User: The target is an isochorismatase-like domain-containing protein from Eikenella: MKKTVLLVIDTQQALLDMGAYRGAEMLGAIGRMLLAARTHGREVIYVRHNEADSPFAPNSHGWQIAAAVAPQVGEKVVDKWYNSAFRGTDLLDYLRGNGVERLVVVGMMTEYCVEATVRAASDLGFEVILPEGANSTLDNGRWSAKELYEHHNFDIMRGRFAAMPSVDETVALLSD
The starting design is a 69-residue minibinder: SPRKKSPFVIEFEKQHRLMGRQIAEVRRQLASPSAGDRPALERRLAQLQESKAAVKRYLEEAAEYARRR

Predicted starting complex, target first:
């Protein structure tokens, strides 16, 4: 069995308050995976985005990880300032130092920090699991959030950079 | 050098304008006597109004933070 980490990307209050595509369902899915991971001894790592003079300013209300999926005491929180969770952080050294082979990646936003991190993880040799319905994004004025979600998950990432099982299959994986 | 506006402030400003357009569209649909699922449209309108207000508050807070520096 591959050593597996659940990686929760940028699930922060400011992004959720903008009304993410199927956001309540996404949070529910993440909650189920958190329960499975914690119950069965799989590590959970949070990634938290930071940017001065913005809704992501450290310690602002919008910067807080959403209460519905909040970290527990002792769980690692990686602060980042760029799209990829690996850029300028200790994440890669930590994962390799702990023999981690597989990442379950969830959170926001599909076509930005999630995709940047998924692509980087794949290039770095990690097996990537991207559960369907566990990431989301926003309308961008030209494309709906649904179109962006489907294109980036199903046309770009699935099969090239990540496997995309259902949430139920991922809960089973984290419980194994 | 002058400080550049944060990419996320730019994104939040864009989202605020988009929500304004979406609210106007939902209101136009609700004004139609033939509007189909009126309760769904009312729920959508309420959510958009709440999200737009939240985005405005975040933009105000970011501006206040920048002024203190």
């Amino acid at each position: 069995m591959k050593k597996t980490v659940l990686l929760v990307i940028d699930t922060q209050q400011a992004l959720l308050d903008m009304g993410a595509y199927r956001g309540a369902e996404m949070l529910g899915a993440i909650g189920r995976m958190l329960l499975a991971a914690r119950t069965h001894g799989r590590e959970v790592i949070y990634v938290r985005h930071n940017e001065a003079d913005s809704p992501f300013a450290p310690n602002s209300h919008g910067w807080q990880i959403a209460a519905a999926v909040a970290p527990q005491v002792g769980e690692k929180v990686v602060d980042k300032w760029y799209n990829s969770a690996f850029r300028g952080t200790d994440l890669l050294d930590y994962l390799r130092g702990n023999g981690v082979e597989r990442l379950v990646v969830v959170g926001m936003m599909t076509e930005y920090c999630v995709e940047a991190t998924v692509r980087a993880a794949s290039d770095l040799g990690f097996e990537v699991i991207l559960p369907e319905g566990a990431n989301s994004t926003l309308d961008n004025g030209r494309w709906s959030a649904k179109e962006l979600y489907e294109h980036h998950n199903f046309d770009i990432m699935r099969g090239r950079f990540a496997a995309m099982p259902s949430v139920d299959e991922t809960v089973a994986l984290l419980s194994d | 050098s002058p400080r550049k506006k944060s990419p996320f402030v730019i994104e939040f400003e864009k989202q605020h304008r988009l929500m304004g357009r979406q609210i106007a569209e939902v209101r136009r649909q609700l004004a139609s006597p033939s509007a189909g699922d009126r309760p769904a449209l009312e729920r959508r309108l309420a959510q958009l109004q709440e999200s737009k207000a939240a985005v405005k508050r975040y933009l105000e807070e970011a501006a206040e933070y920048a002024r203190r520096r």
What is the site like?

Model: It combines a hydrophobic patch with acidic edges. On binder helix 1, Phe12 covers target Ala14, Met18, Pro55 and Phe56, and Phe8 lies alongside. On helix 2, Tyr58 hydrogen-bonds to target Asp17. Other polar contacts reach target Glu51, Asp53 and Asp139. All structures here are computed models, and the binding outcomes are predictions drawn from them, not measurements.

User: What happens with Pro7→Tyr and Tyr58→Thr in the binder?

Model: Predicted affinity decreases sharply, and no reliable pose emerges. Pro7 only grazes target Glu51, but Tyr58 rests against target Ala14, Asp17, Pro55, His61 and Gly62. Threonine is probably too short to span that surface, though either replacement could be responsible.

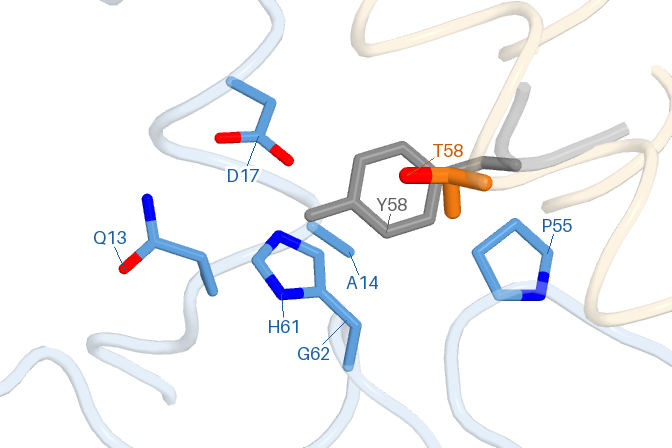
Tyr58→Thr, with the old side chain gray, the new one orange, and target residues including Asp17, Pro55 and His61 blue. Each close-up shows one of several predicted models, with close polar atoms joined by dashes; the description keeps to bonds found in a majority of the models.

User: What about Phe12→Asp with Arg69→Ala?

Model: The calculation strongly disfavors this design and cannot place it with confidence. Aspartate brings a short, charged side chain to the hydrophobic patch that Phe12 covers, while alanine cannot keep Arg69's salt bridge to target Asp53. Both may contribute.

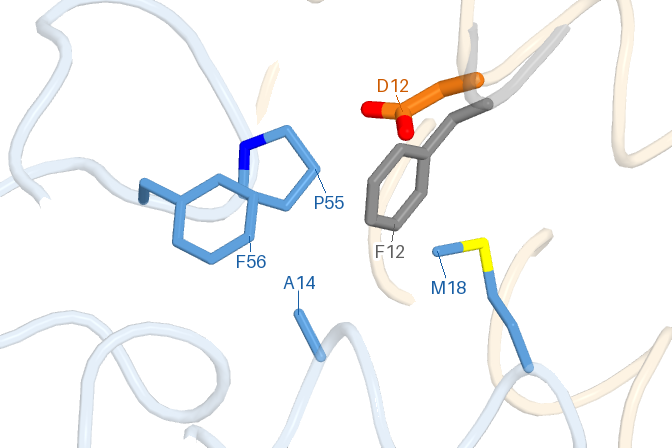
Phe12→Asp laid onto the earlier pose, beside target Ala14, Met18, Pro55 and Phe56.

User: And Leu18→Phe with Gln22→His?

Model: There is a large decrease in predicted affinity, with no dependable pose. Binder Leu18 fits against target Asp139 and Gly141, and Gln22 hydrogen-bonds to that same aspartate. Rigid rings may fit this target loop poorly.

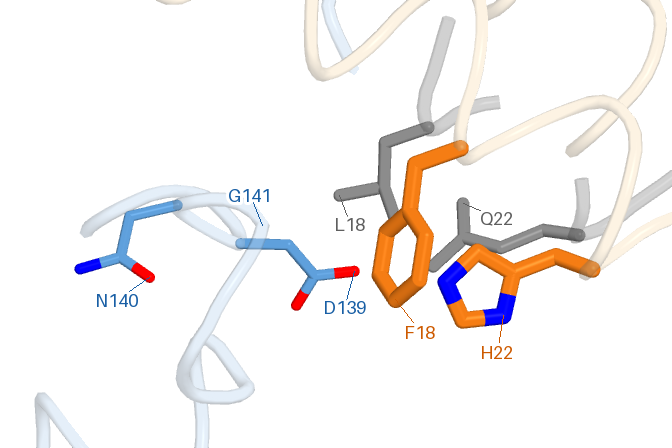
Leu18→Phe and Gln22→His near target Asp139, Asn140 and Gly141.

User: How does Phe12→Arg with Tyr65→Gln fare?

Model: Predicted affinity is about unchanged, so the starting design remains the current lead. The pose shifts, however. Arg12 keeps only target Met18 from the old patch, and reaches target Leu138 and the Asp139 backbone. Gln65 retains Tyr65's contact with target Asp53 but loses Ala57. Binder Phe8 trades packing against target His49 and Glu51 for Met18 and Met109, while binder Glu11 gains a hydrogen bond to target Tyr112. Gains and losses seem to cancel.

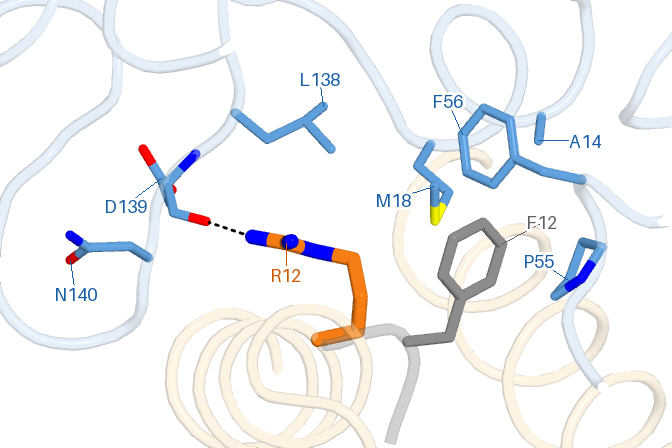
Phe12→Arg among target Ala14, Met18, Pro55, Phe56, Leu138 and Asp139.

User: What do Arg3→Lys and Leu18→Val do?

Model: Predicted affinity decreases greatly, and the binder's placement becomes uncertain. Arg3 hardly meets target Asp53, and lysine keeps its charge. That makes valine the likelier cause: it has less reach than leucine toward target Asp139 and Gly141, and suits a helix less well.

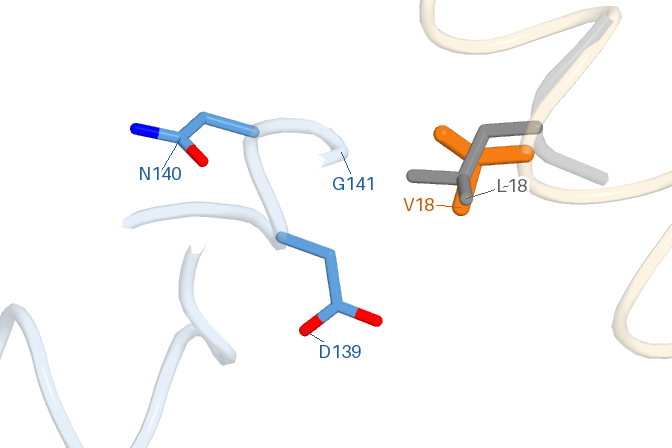
Leu18→Val beside target Asp139, Asn140 and Gly141.

User: Suppose the replacements are Phe8→Thr and Tyr58→Val.

Model: That pair is heavily disfavored by the calculation, with no trustworthy pose. Phe8 lies against target His49, Glu51 and Phe56, and Tyr58 spans target Asp17 and Pro55. Small branched side chains presumably leave both surfaces uncovered.

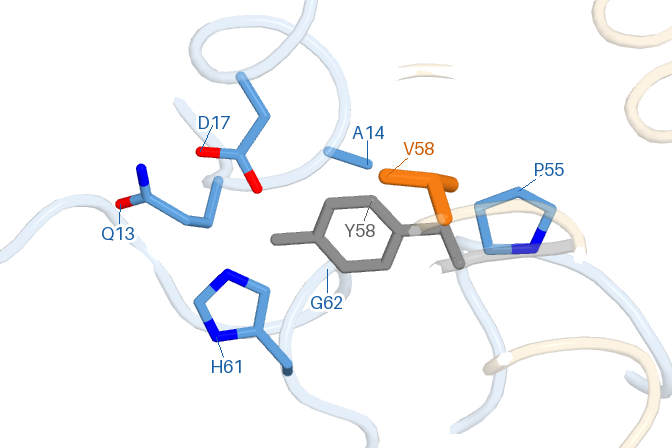
Tyr58→Val with target Ala14, Asp17, Pro55 and His61.

User: What comes of Gln22→Ala with Ala54→His?

Model: Predicted affinity decreases. Binder His54 settles against target Asp17, which alanine only brushes, but Ala22 gives up the hydrogen bond to target Asp139. The new contact apparently fails to repay that loss.

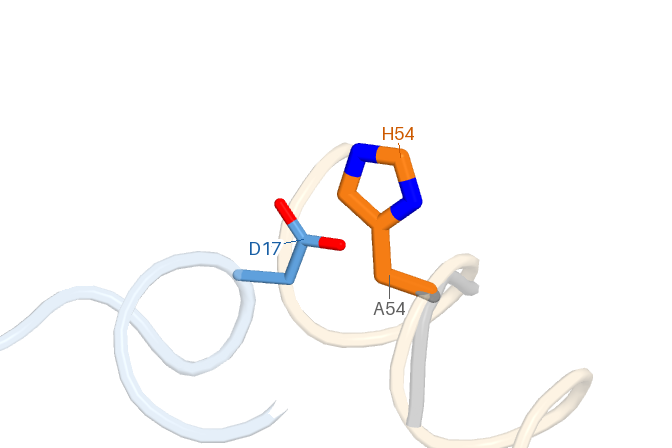
Ala54→His next to target Asp17.

User: And Gln22→Arg with Tyr58→Thr?

Model: The calculation strongly disfavors it. Arginine could in principle swap Gln22's hydrogen bond for a salt bridge with target Asp139, but there is no reliable pose to show one. Losing the Tyr58 ring and its bond to target Asp17 is again a plausible cause.

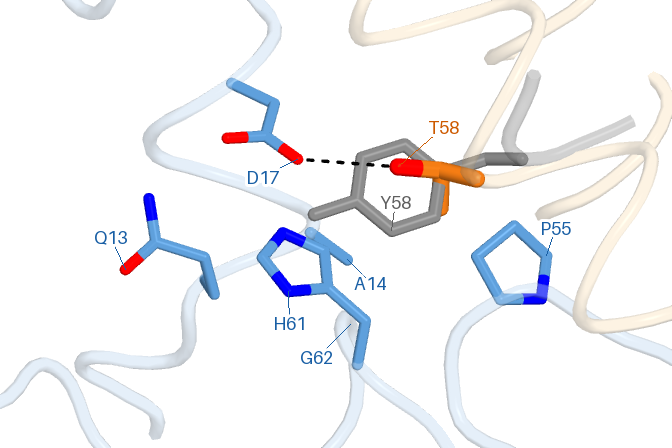
Tyr58→Thr near target Ala14, Asp17, Pro55 and Gly62.

User: How about Lys14→Tyr and Ala62→Asp?

Model: Predicted affinity decreases steeply, leaving the pose unresolved. Lys14 hydrogen-bonds to the backbone of target Asn140, which tyrosine may not manage. Ala62 sits against target Ser54, where an aspartate could be crowded, or repelled by neighboring Asp53.

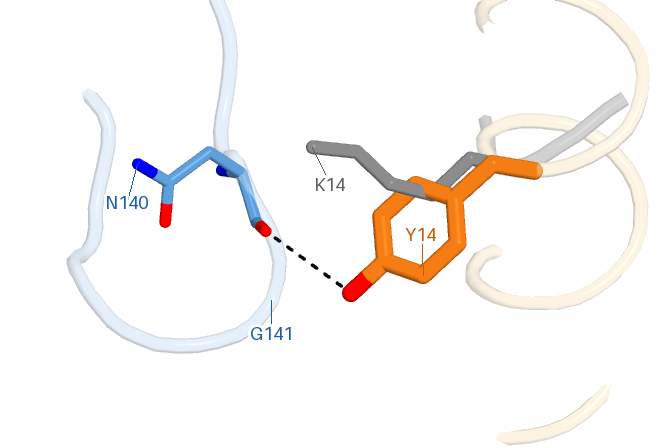
Lys14→Tyr beside target Asn140 and Gly141.

User: What is the result of Phe12→Trp with Tyr58→Ile?

Model: This design is strongly disfavored, and the calculation finds no convincing pose. Tryptophan may be too bulky for Phe12's place by target Met18 and Phe56, while isoleucine lacks tyrosine's ring and cannot hydrogen-bond to target Asp17. Hydrophobic character alone seems insufficient.

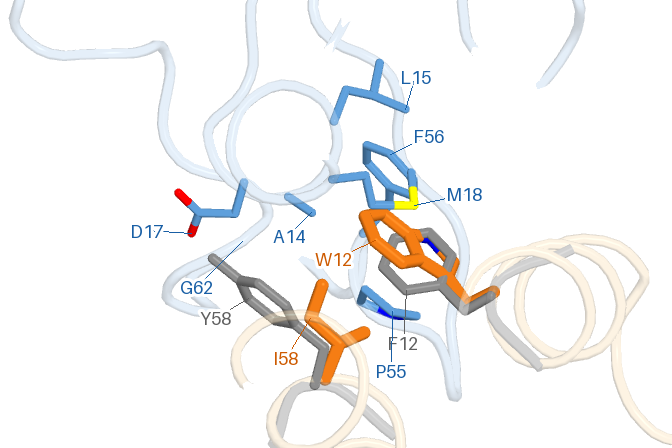
Tyr58→Ile and Phe12→Trp laid onto the earlier pose, with target Ala14, Asp17, Met18, Pro55 and Phe56.

User: And Ser6→Asn with Arg69→His?

Model: Predicted affinity holds roughly steady, and the current lead stays. Asn6 preserves serine's hydrogen bond to target Glu51 and adds one to the backbone of target Ala52. His69 loses the salt bridge to target Asp53. Either the effects offset each other or neither matters much.

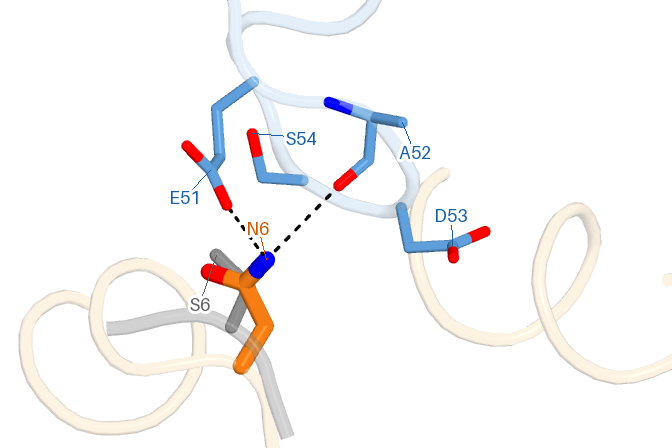
Ser6→Asn by target Glu51, Ala52, Asp53 and Ser54.

User: What happens with Phe8→Trp and Tyr58→Lys?

Model: A large decrease in predicted affinity follows, without a credible pose. Lysine might pair with target Asp17, but cannot reproduce tyrosine's flat face against target Pro55. Tryptophan may also overfill Phe8's space near target His49 and Phe56.

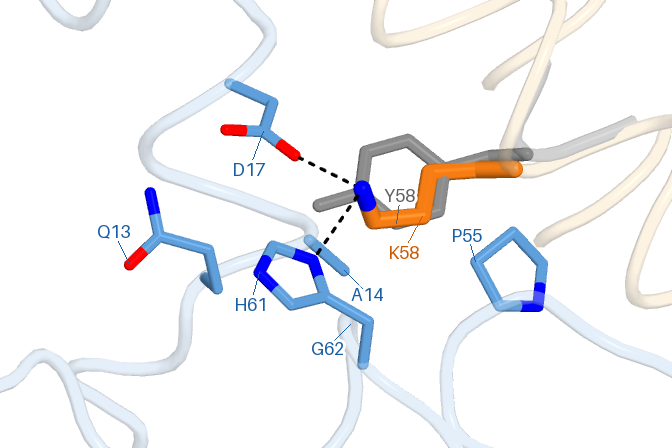
Tyr58→Lys among target Ala14, Asp17, Pro55 and His61.

User: What about Glu11→Met with Phe12→Lys?

Model: Predicted affinity increases greatly, and this design becomes the current lead. Glu11 has no stable partner, whereas Met11 lies against target Tyr112, a good match of flexible sulfur-bearing chain and aromatic ring. Lys12 keeps only target Met18 from Phe12's patch. The pose shifts: binder Val9 draws back from target Ser54, and Phe8 moves its packing from target His49 and Glu51 to Leu15, Met18 and Met109.

The Arg12 design shifts similarly, so a long, positive side chain here may free the hydrophobic patch for Phe8. That design brings no predicted gain, however, and neither replacement here can be credited alone.

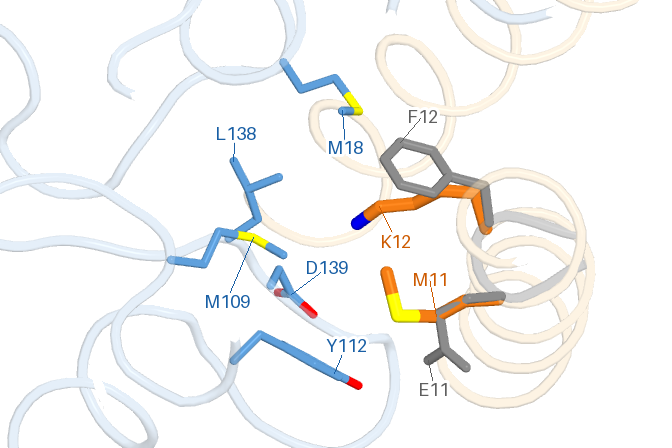
Phe12→Lys and Glu11→Met, with the old binder laid onto the new pose, near target Met18, Met109, Tyr112 and Leu138.

User: From that lead, what do Phe8→Met and Ala62→Leu do?

Model: They are heavily disfavored by the calculation, and the pose is no longer dependable. Methionine may not fill the ring's place among target Leu15, Met18, Phe56 and Met109. Ala62 just skims target Asp53, Ser54 and Pro55, so leucine could crowd that loop.

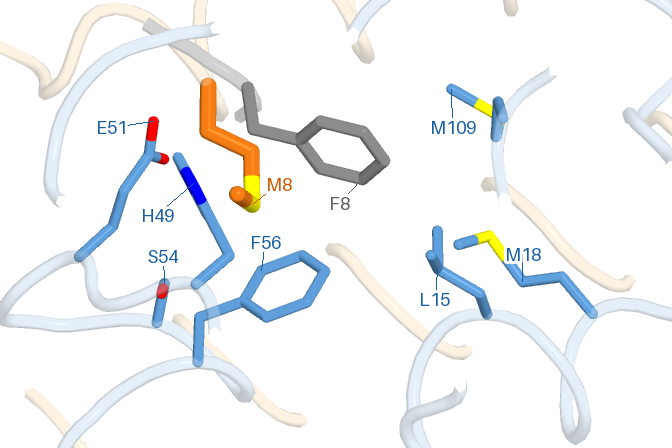
Phe8→Met laid onto the earlier pose, amid target Leu15, Met18, Phe56 and Met109.

User: How does Val9→Thr with Val55→Ala fare?

Model: The calculation favors it, and both replacements join the current lead. Val9 grazes target Glu51, Asp53 and Ser54, and Thr9 only Ser54. Ala55 loses valine's faint contact with target Met18. Elsewhere, binder Pro7 gains packing against target Glu51, and Tyr58 against target Phe56. The binder may be seating itself better, since the replaced residues' own contacts don't explain the gain.

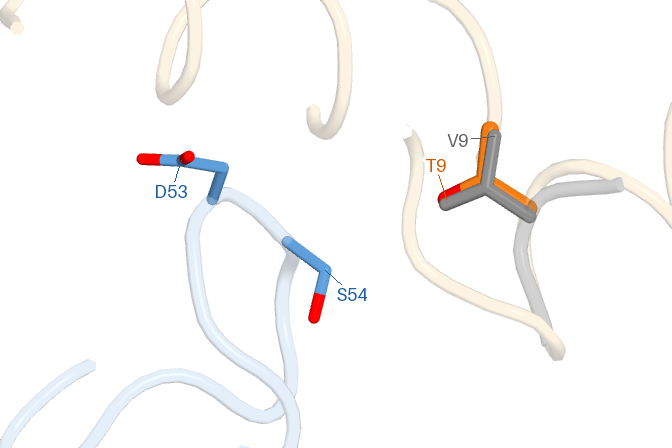
Val9→Thr beside target Asp53 and Ser54.

User: And Lys12→Phe with Lys52→Tyr?

Model: Predicted affinity decreases. Binder position 52 makes no lasting target contact either way. Phe12 reclaims target Ala14 and Pro55 alongside Met18, and the pose shifts: Phe8 leaves target Leu15, Met18 and Met109 for His49 and Glu51. A new hydrogen bond from Thr9 to the backbone of target Asp53 apparently does not compensate. This supports the idea that the two phenylalanines compete for one patch.

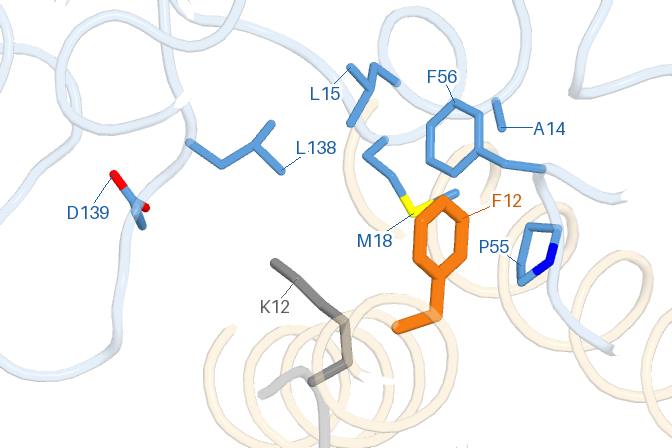
Lys12→Phe with target Ala14, Leu15, Met18, Pro55 and Phe56.

User: What comes of Ser51→Arg with Tyr58→Val?

Model: Predicted affinity decreases sharply, with no reliable placement. In the current lead, binder Ser51 touches target Asp139, and Tyr58 rests on target Met18, Pro55 and Phe56. Valine probably cannot cover that surface, and arginine may be too large despite its complementary charge.

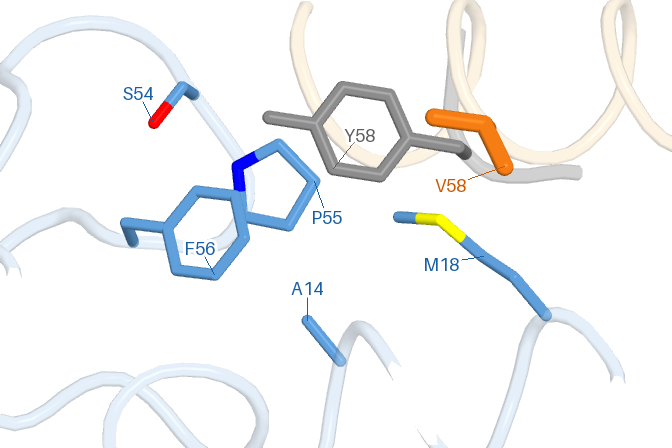
Tyr58→Val near target Met18, Pro55 and Phe56.

User: What about Leu18→Phe with Gln22→Phe?

Model: The pair is disfavored by the calculation. Binder Leu18 lies against target Gly141 and Arg142, whereas Phe18 finds no stable contact. Phe22 takes over that surface, which Gln22 only brushes at Gly141, and binder Leu48 also reaches that glycine. The substitute packing seems a poorer fit than leucine's.

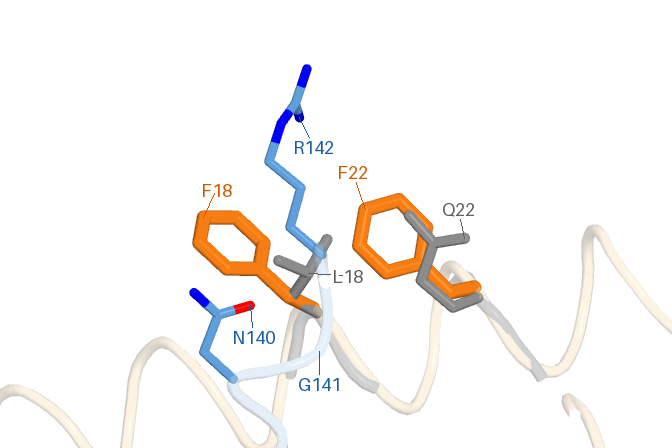
Leu18→Phe and Gln22→Phe beside target Asn140, Gly141 and Arg142.

User: Which design is best overall?

Model: The one carrying Val9→Thr, Glu11→Met, Phe12→Lys and Val55→Ala, with a confidently modeled interface and far higher predicted affinity than the start: SPRKKSPFTIMKEKQHRLMGRQIAEVRRQLASPSAGDRPALERRLAQLQESKAAAKRYLEEAAEYARRR

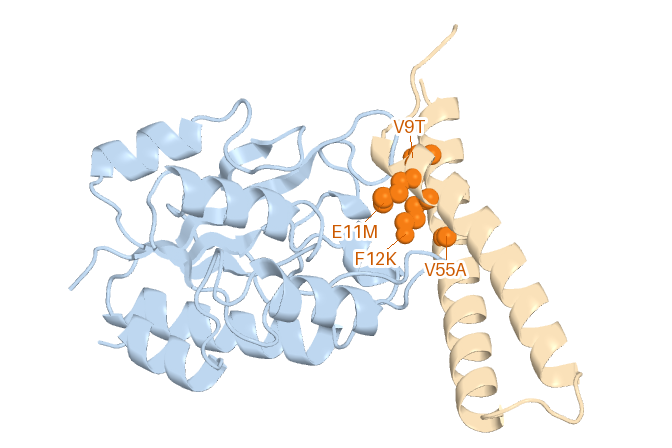
The whole final complex, with the target pale blue, the binder pale orange, and side chains that differ from the start as orange spheres.

User: So what does this target want from a binder?

Model: The predictions favor an aromatic core, with binder Phe8 among target Leu15, Met18, Phe56 and Met109, and binder Tyr58 over target Met18, Pro55 and Phe56. Beside it, they favor flexible side chains: hydrophobic Met11 against target Tyr112, and Lys12, which appears to leave room for Phe8. Small residues suit binder positions 9, 55 and 62, and leucine suits position 18, against target Gly141 and Arg142.

At the acidic edges, binder Ser6 hydrogen-bonds to target Glu51, and Tyr65 lies along the target's Asp53 loop. Binder Arg44 and Arg69 form salt bridges with target Asp139 and Asp53 respectively, though the latter bridge may be dispensable.

The calculation disfavors every design that replaces Phe8, Leu18 or Tyr58, along with those that enlarge position 62 or return a ring to position 12. Because the replacements come in pairs, these preferences for individual positions remain inferences.